The target is a zinc finger CHC2-type domain-containing protein from [Eubacterium] siraeum.

Target sequence: MSFSKSKPSNYVTKEQIERARNVDMVEFLERTEGFSVKKSGNGYRCDVHDSLFITNDRKGWYWNSRDEGGNNAIAFCMKIYGQSFTEAVKSLCGDI

Starting nanobody, numbered sequentially along the chain: EVQLVESGGGLVQAGGSLRLSCVASGITSGLFSMAWYRQPPGNERDWVATIRLLRTEYADSVKGRFTVSRDNAKNTLYLQMNSLEPEDTATYYCWDPYRQIWGQGTLVTVSS

Here is the predicted structure of the unmutated complex.
């Protein structure tokens, strides 16, 4: 037996959250901000914002001059762009 | 699905102005970055301008004449083109760098 529910417009699925959580931060910054992000030590660093560091797994980030950091692109959208959690997830997944 | 639809193209005299729009449909949240490209007849697509959340950039050939802007409430990107020259004749496309999707294009013809 199956039962189908309408989802509210502000709802995100577990699949959407996982996809957003796994966004490659280097690729994300290059596509969205046009940052040149280069391998630097045990991670990556942005040329024009040298206080912005991306972790070696390409998921986490620290932006020391802004005193902000996070474990994924969702956190970046929320802290740097001021998006809500739902907004960030939907934007990162391409509104799937 | 997200779709990009440009409009506002047409025939304009040199020295004139035109405003292009690009409407993004299927978006449930804001856009990250959006760009304008143009393809002159028989040539490759050339970058024109990119509006990002943290900065805006222009090709040297259009600086001071073109202005990109957006209305996030309407999910619409604009290109204001002033002091148009015959060399600005092209099909103009909007581009979403994150989603890597193109619009269909709108033709601008600048007559001398």
């Amino acid at each position: 037996m199956s039962f189908s529910k309408s989802k509210p417009s502000n709802y995100v699925t577990k699949e959407q959250i996982e996809r957003a959580r796994n966004v490659d931060m280097v690729e994300f910054l290059e596509r969205t901000e046009g940052f040149s992000v280069k391998k630097s030590g045990n991670g990556y660093r942005c040329d024009v914002h040298d206080s912005l560091f991306i972790t070696n797994d390409r998921k986490g980030w620290y932006w020391n001059s802004r005193d902000e950091g996070g474990n994924n692109a969702i956190a970046f959208c929320m802290k740097i762009y001021g998006q809500s959690f739902t907004e960030a997830v939907k934007s990162l997944c391409g509104d799937i | 699905e997200v779709q990009l639809v440009e409009s506002g193209g047409g025939l304009v005299q040199a020295g004139g102005s035109l405003r292009l729009s690009c409407v993004a449909s299927g978006i449930t949240s804001g856009l990250f970055s959006m760009a304008w490209y143009r393809q002159p007849p028989g040539n490759e697509r050339d970058w024109v301008a990119t509006i990002r959340l943290l900065r805006t950039e222009y090709a040297d050939s259009v600086k001071g004449r073109f202005t990109v802007s957006r209305d996030n409430a309407k999910n619409t990107l604009y290109l204001q083109m002033n002091s148009l020259e015959p060399e600005d004749t092209a099909t103009y496309y909007c581009w979403d760098p994150y989603r890597q999707i193109w619009g269909q294009g709108t033709l601008v013809t600048v007559s001398s």

Every structure and every change in binding described here is a computational prediction, unconfirmed by measurement.

Would the S33Y variant outcompete the starting nanobody for the target?

No, it is predicted to lose by a wide margin. The binder's S33, in CDR1, rests against target T32 and hydrogen bonds to its backbone. With tyrosine there, no reliable bound arrangement emerges. The likely reason is that a bulky ring cannot fit where a small serine approaches the target so closely. The starting design remains the current lead.

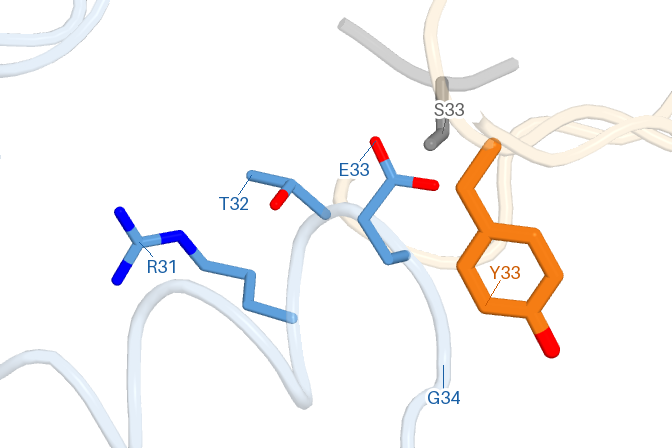
The S33Y swap beside target R31, T32, E33 and G34, with the old side chain in gray, the new one in orange and the target's residues in blue. Here and below, any dashes link polar atoms that lie close in one sampled model; the discussion ignores those that don't recur across predictions.

How would you characterise the impact of L53K on the bound state?

The modelled bound state is greatly stabilised, and this variant becomes the current lead. Leucine and lysine both lean on target Y81 from this CDR2 position. Elsewhere, binder L54 picks up target I80, and binder S29 shifts from target E87 to K90. Lysine may keep the contact through its hydrocarbon stem while bringing a positive charge near the target's acidic E33, although no salt bridge appears.

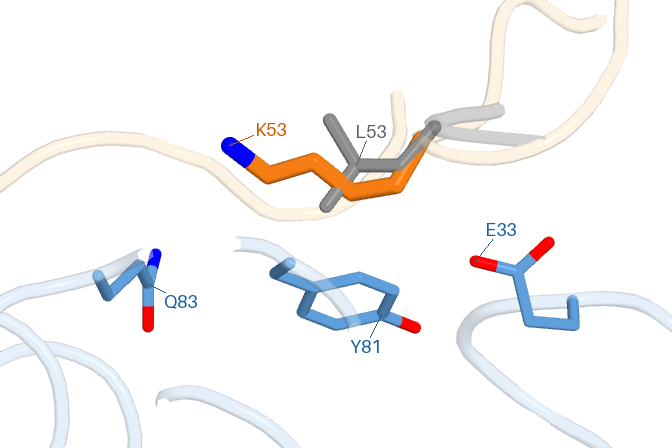
The L53K swap with target E33, Y81 and Q83.

What does P97Q do to binding?

It weakens predicted binding, so the current lead keeps P97. This CDR3 proline only grazes target R31, whereas glutamine settles against R31 and hydrogen bonds to the backbone of target E30. Meanwhile, binder S33 loses its hydrogen bond to the backbone of target T32. Proline's rigidity may hold the loop in a shape that is worth more than the added contacts.

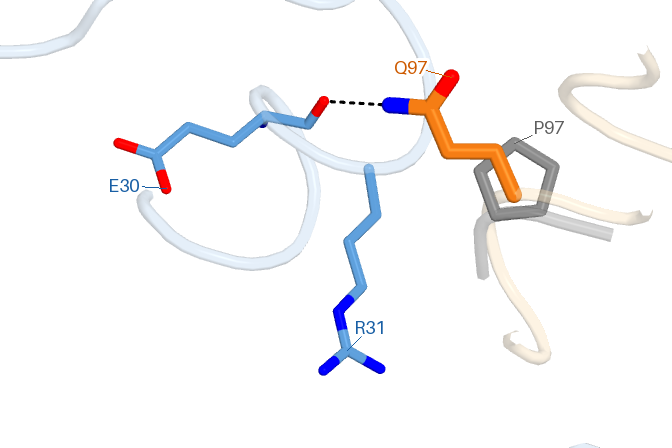
The P97Q swap next to target E30 and R31.

What is your verdict on L54S: a help, a hindrance, or neither for binding the target?

A major hindrance, by prediction, and L54 stays. In the current lead, this CDR2 leucine nestles among target E33, W63, I80 and Y81, and its backbone hydrogen bonds to E33. The serine variant cannot be placed on the target with any certainty. A short, polar side chain probably leaves this largely hydrophobic patch uncovered.

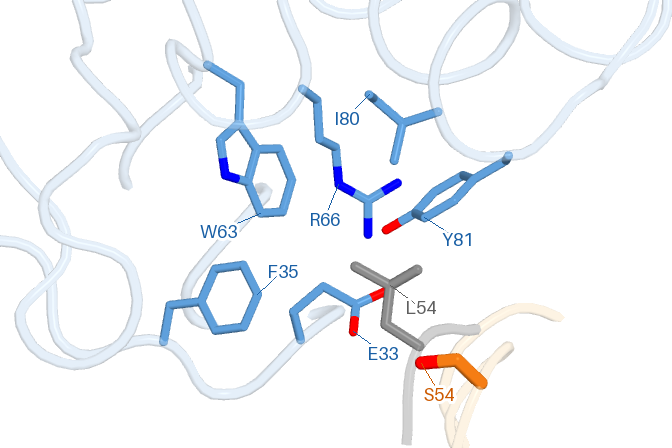
The L54S variant laid onto the earlier design's pose, with target E33, W63, I80 and Y81.

Would the F32M variant outcompete the current lead for the target?

No, it is expected to lose, and the swap is dropped. The binder's F32, in CDR1, sits in a pocket lined by target F28, T32, C77, Y81, S91 and L92. Methionine still reaches F28, T32 and S91 but misses the rest, and binder R55 loses touch with target F35. A flexible hydrophobic chain seems to fill this space less well than a flat ring.

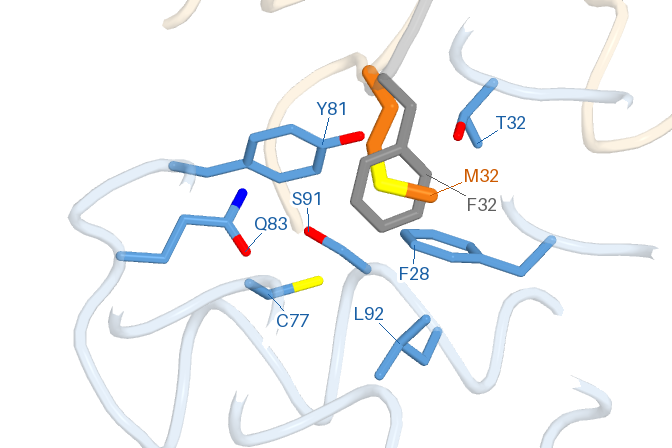
The F32M swap among target F28, T32, C77, Y81, S91 and L92.

How does Y98N affect the bound state?

The computed bound state is strongly destabilised, so Y98 is retained. This CDR3 tyrosine lies against target F28, T32 and L92, hydrogen bonds to the backbone of L92, and uses its own backbone to bond to target R31. Asparagine merely rests against R31. Binder F32 also loses target L92, and binder Q100 stops leaning on R31. New contacts from binder T28 to target D95 and from binder L54 to target F35 do not compensate, which suggests that tyrosine's reach and broad ring matter here.

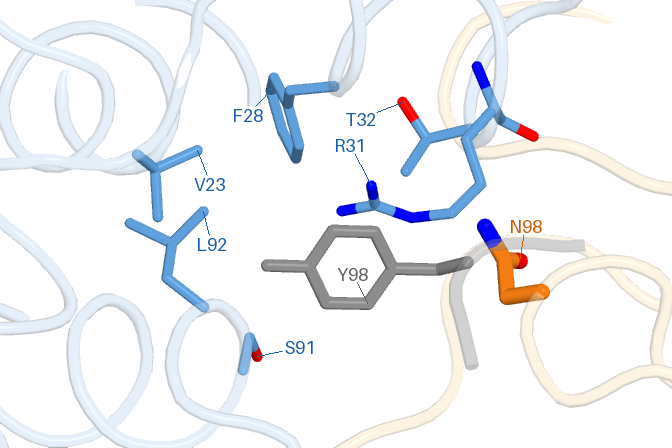
The Y98N swap with target F28, R31, T32 and L92.

What does G30L do to binding?

Nothing notable; predicted binding holds about steady, and the current lead keeps G30. This CDR1 position hydrogen bonds to target S91 through its backbone, which leucine does just as glycine does. The larger side chain finds no contact of its own, so it appears to be tolerated without contributing.

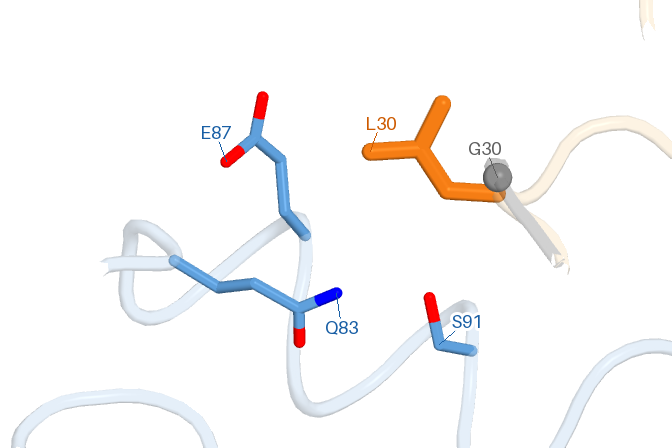
The G30L swap near target Q83, E87 and S91.

Could you give me your verdict on F32W: a help, a hindrance, or neither?

A large hindrance to predicted binding, so it is not carried forward. Tryptophan touches everything that phenylalanine does, adds target Q83, and hydrogen bonds to the backbone of target S91. However, binder Y98 no longer lies against target L92. The larger ring may crowd a surface that binder positions 32 and 98 share, so extra contacts need not mean a better fit.

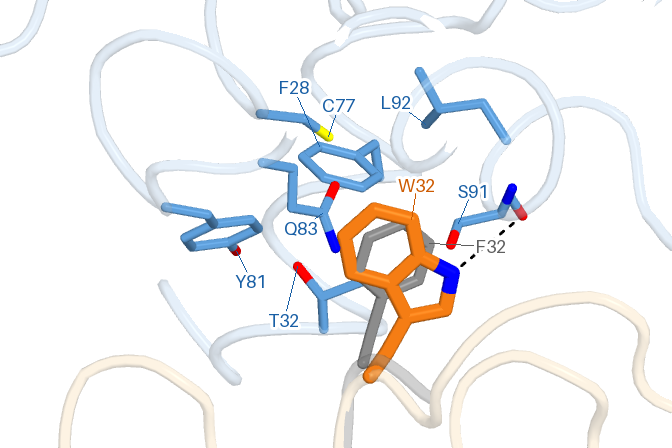
The F32W swap among target F28, T32, Y81, Q83, S91 and L92.

Would the K53R variant outcompete the current lead for the target?

Plausibly not; they look evenly matched in the prediction, and K53 stays. Arginine rests against target Y81 as lysine does. Both offer a long stem with a positive tip, so the tie fits the idea that this CDR2 position rewards charge more than the exact shape of the end group.

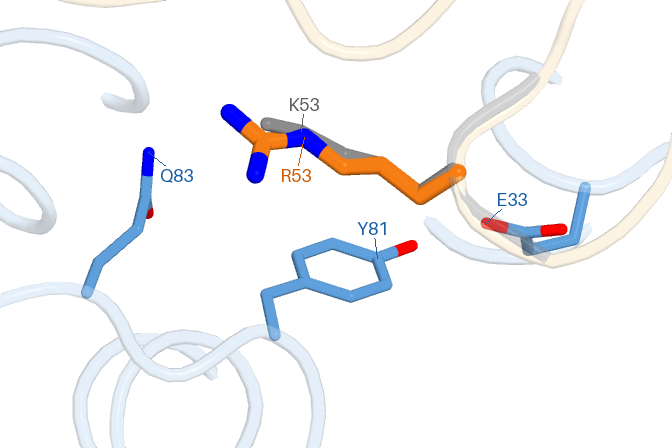
The K53R swap with target E33, Y81 and Q83.

How would you characterise the impact of K53D on the bound state?

The modelled bound state is severely destabilised, and the swap is set aside. Where the binder's lysine lies along target Y81, aspartate yields no dependable complex to inspect. It is shorter and negatively charged, so it may both lose that contact and repel target E33. This reading matches the order at position 53, with lysine and arginine ahead of neutral leucine and aspartate failing to settle.

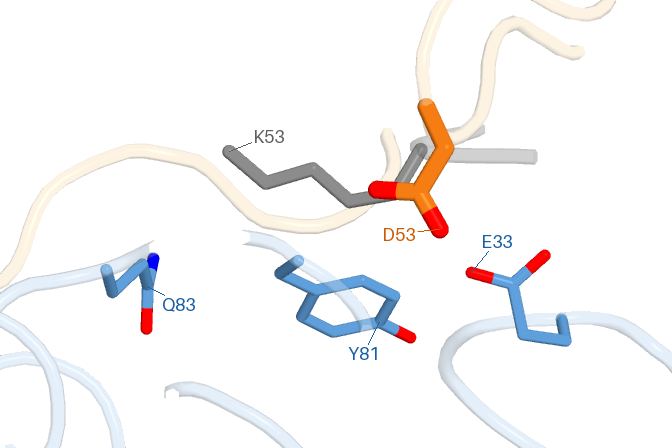
The K53D variant laid onto the earlier design's pose, with target E33, Y81 and Q83.

What does L54E do to binding?

It sharply weakens predicted binding, leaving the current lead unchanged. The binder's leucine covers target E33, W63, I80 and Y81, while the glutamate variant finds no convincing way to sit on the target. Burying a negative charge against hydrophobic residues, next to another glutamate, is probably costly. Together with serine, it points to a need for a nonpolar side chain here.

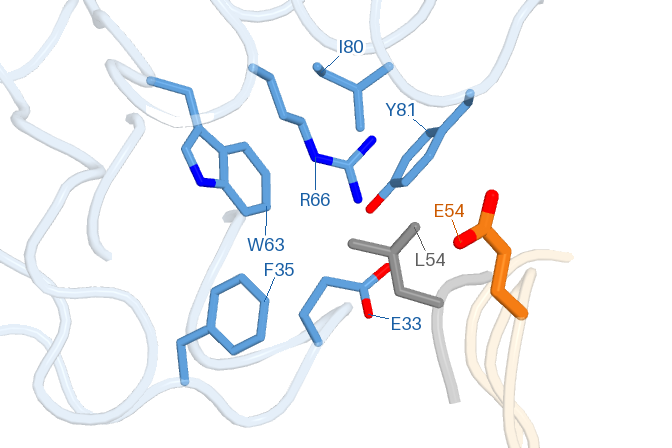
The L54E variant laid onto the earlier design's pose, with target E33, W63, R66, I80 and Y81.

Is F32V a help, a hindrance, or neither for binding the target?

A serious hindrance, as computed, and F32 stays. Valine touches only target T32 and Y81, giving up F28, C77, S91 and L92, and binder S29 no longer rests against target K90. Although valine is hydrophobic, it seems too short to reach across the pocket.

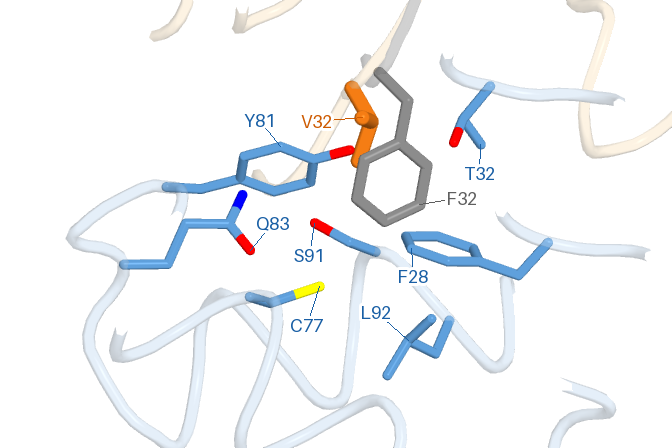
The F32V swap among target F28, T32, C77, Y81, S91 and L92.

Would the R99Y variant outcompete the current lead for the target?

Plausibly not; their predicted binding is about equal, so R99 remains. This CDR3 arginine just brushes target S91 and G94. Tyrosine hydrogen bonds to both backbones and lies against G94, while binder R55 loses its contact with target F35. The gains and the loss may cancel, or the new bonds may do little more than replace bonds to water.

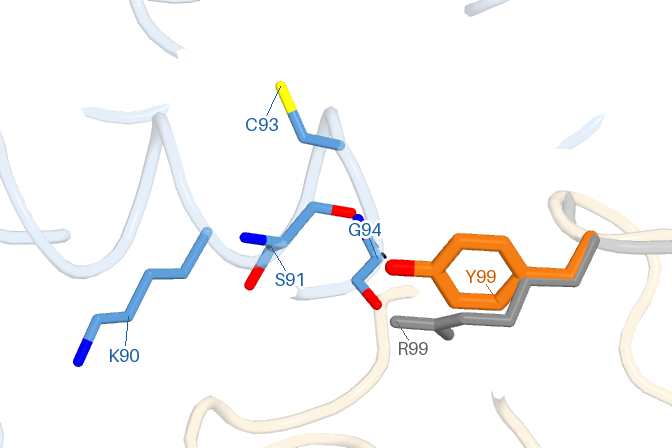
The R99Y swap near target K90, S91, C93 and G94.

What is the impact of F32Y on the bound state?

The predicted bound state is greatly destabilised, and the swap is not kept. Tyrosine meets the same target residues as phenylalanine, though binder L54 loses target I80 and binder R55 loses target F35. The contacts alone do not explain so large a drop. One possibility is that the added hydroxyl, which forms no hydrogen bond with the target, is costly to bury and nudges CDR2 out of place.

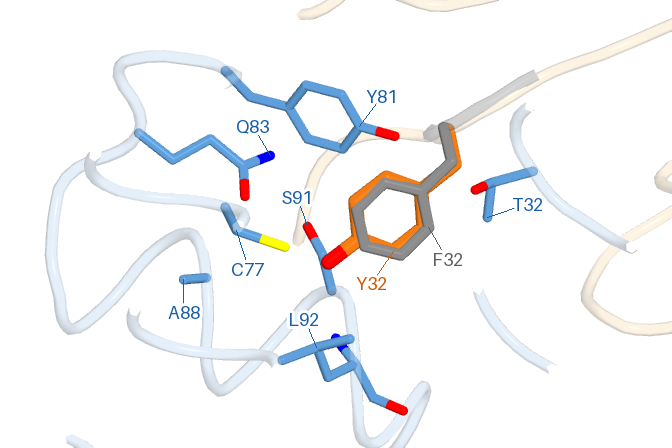
The F32Y swap among target T32, C77, Y81, A88, S91 and L92.

What does F32P do to binding?

It weakens modelled binding a great deal, so the current lead stands. Of the pocket around phenylalanine, proline reaches only target T32. Binder S29 and Q100 also stop resting against target K90 and R31 respectively, while binder T28 gains target S9 and binder L54 gains target F35. Proline probably leaves the pocket mostly empty, and its constrained backbone may reshape CDR1.

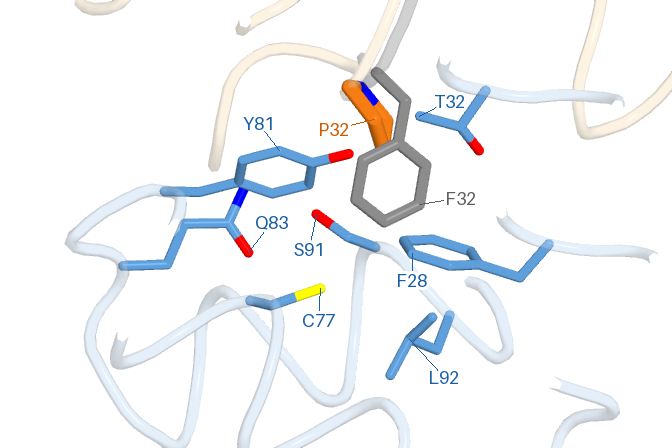
The F32P swap among target F28, T32, C77, Y81, S91 and L92.

What is your verdict on S29Y: a help, a hindrance, or neither?

A help to predicted binding, and it joins L53K in the current lead. The binder's S29, in CDR1, touches target K90 and hydrogen bonds to K90 and S91. Tyrosine gives up those bonds but spreads across target K90, S91, G94 and D95. Its neighbour, binder T28, now settles against D95 and bonds to it through both backbone and side chain. The wider coverage and the better placed neighbour plausibly outweigh the lost bonds.

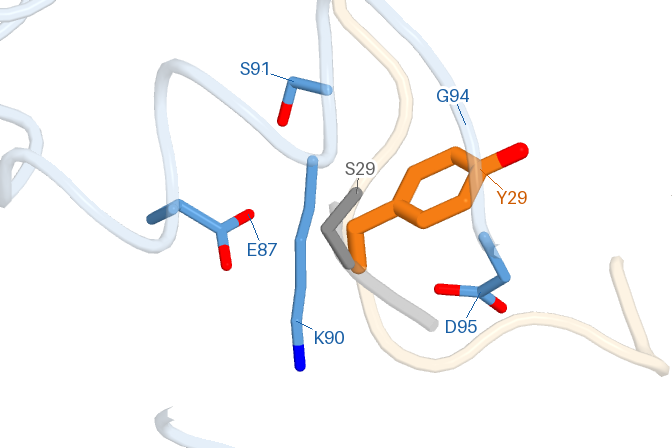
The S29Y swap with target E87, K90, S91, G94 and D95.

Would the F32I variant outcompete the current lead for the target?

No, it is predicted to lose heavily, and F32 is kept. Isoleucine holds on to target F28, T32, Y81 and S91 but misses C77 and L92. Binder S33 gains contact with target T32, yet binder T28 loses its bond to target K90 and its close fit against D95, and binder R52 loses its bond to the backbone of target R31. A branched side chain apparently cannot reproduce the ring's shape.

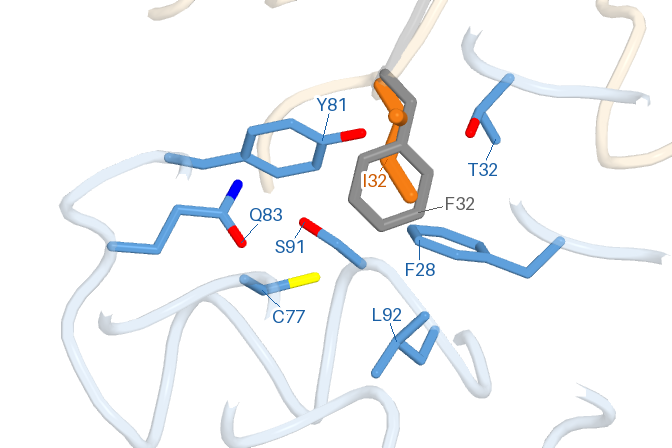
The F32I swap among target F28, T32, C77, Y81, S91 and L92.

Which design comes out best overall?

It is the nanobody carrying S29Y and L53K, which has a confidently modelled interface and is predicted to bind far better than the starting design.

Final sequence: EVQLVESGGGLVQAGGSLRLSCVASGITYGLFSMAWYRQPPGNERDWVATIRKLRTEYADSVKGRFTVSRDNAKNTLYLQMNSLEPEDTATYYCWDPYRQIWGQGTLVTVSS

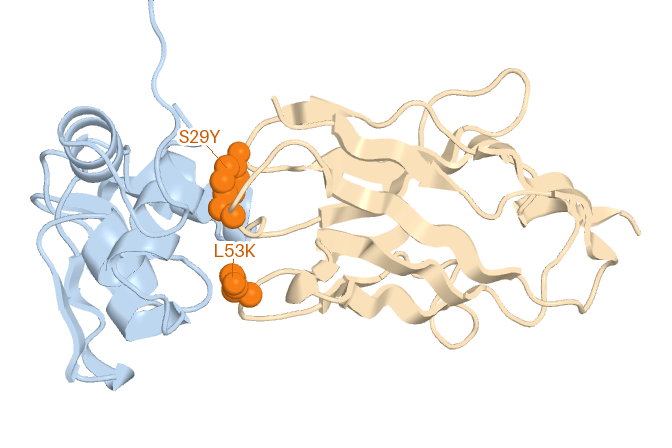
The whole final complex, with the target in pale blue, the binder in pale orange and the side chains changed by S29Y and L53K as orange spheres.

What does this target want from a binder?

The predictions favor a hydrophobic centre built from binder F32, L54 and Y98. Position 32 prefers phenylalanine, in the pocket around target F28, C77, Y81 and L92, to every smaller, larger, more flexible or more polar replacement tried. Leucine at 54 suits the patch at target W63, I80 and Y81, and tyrosine at 98 suits target F28, T32 and L92.

Around that centre, they favor a long, positive side chain at binder position 53, either lysine or arginine, and tyrosine at 29 to cover the target from K90 to D95. The small S33 and the rigid P97 are better kept, while leucine at 30 and tyrosine at 99 make little predicted difference.

They argue against bulk at binder position 33, negative charge at 53 or 54, and short polar residues at 54 or 98. They also caution against judging a swap by its new hydrogen bonds, since P97Q, F32W and R99Y each form them without improving predicted binding.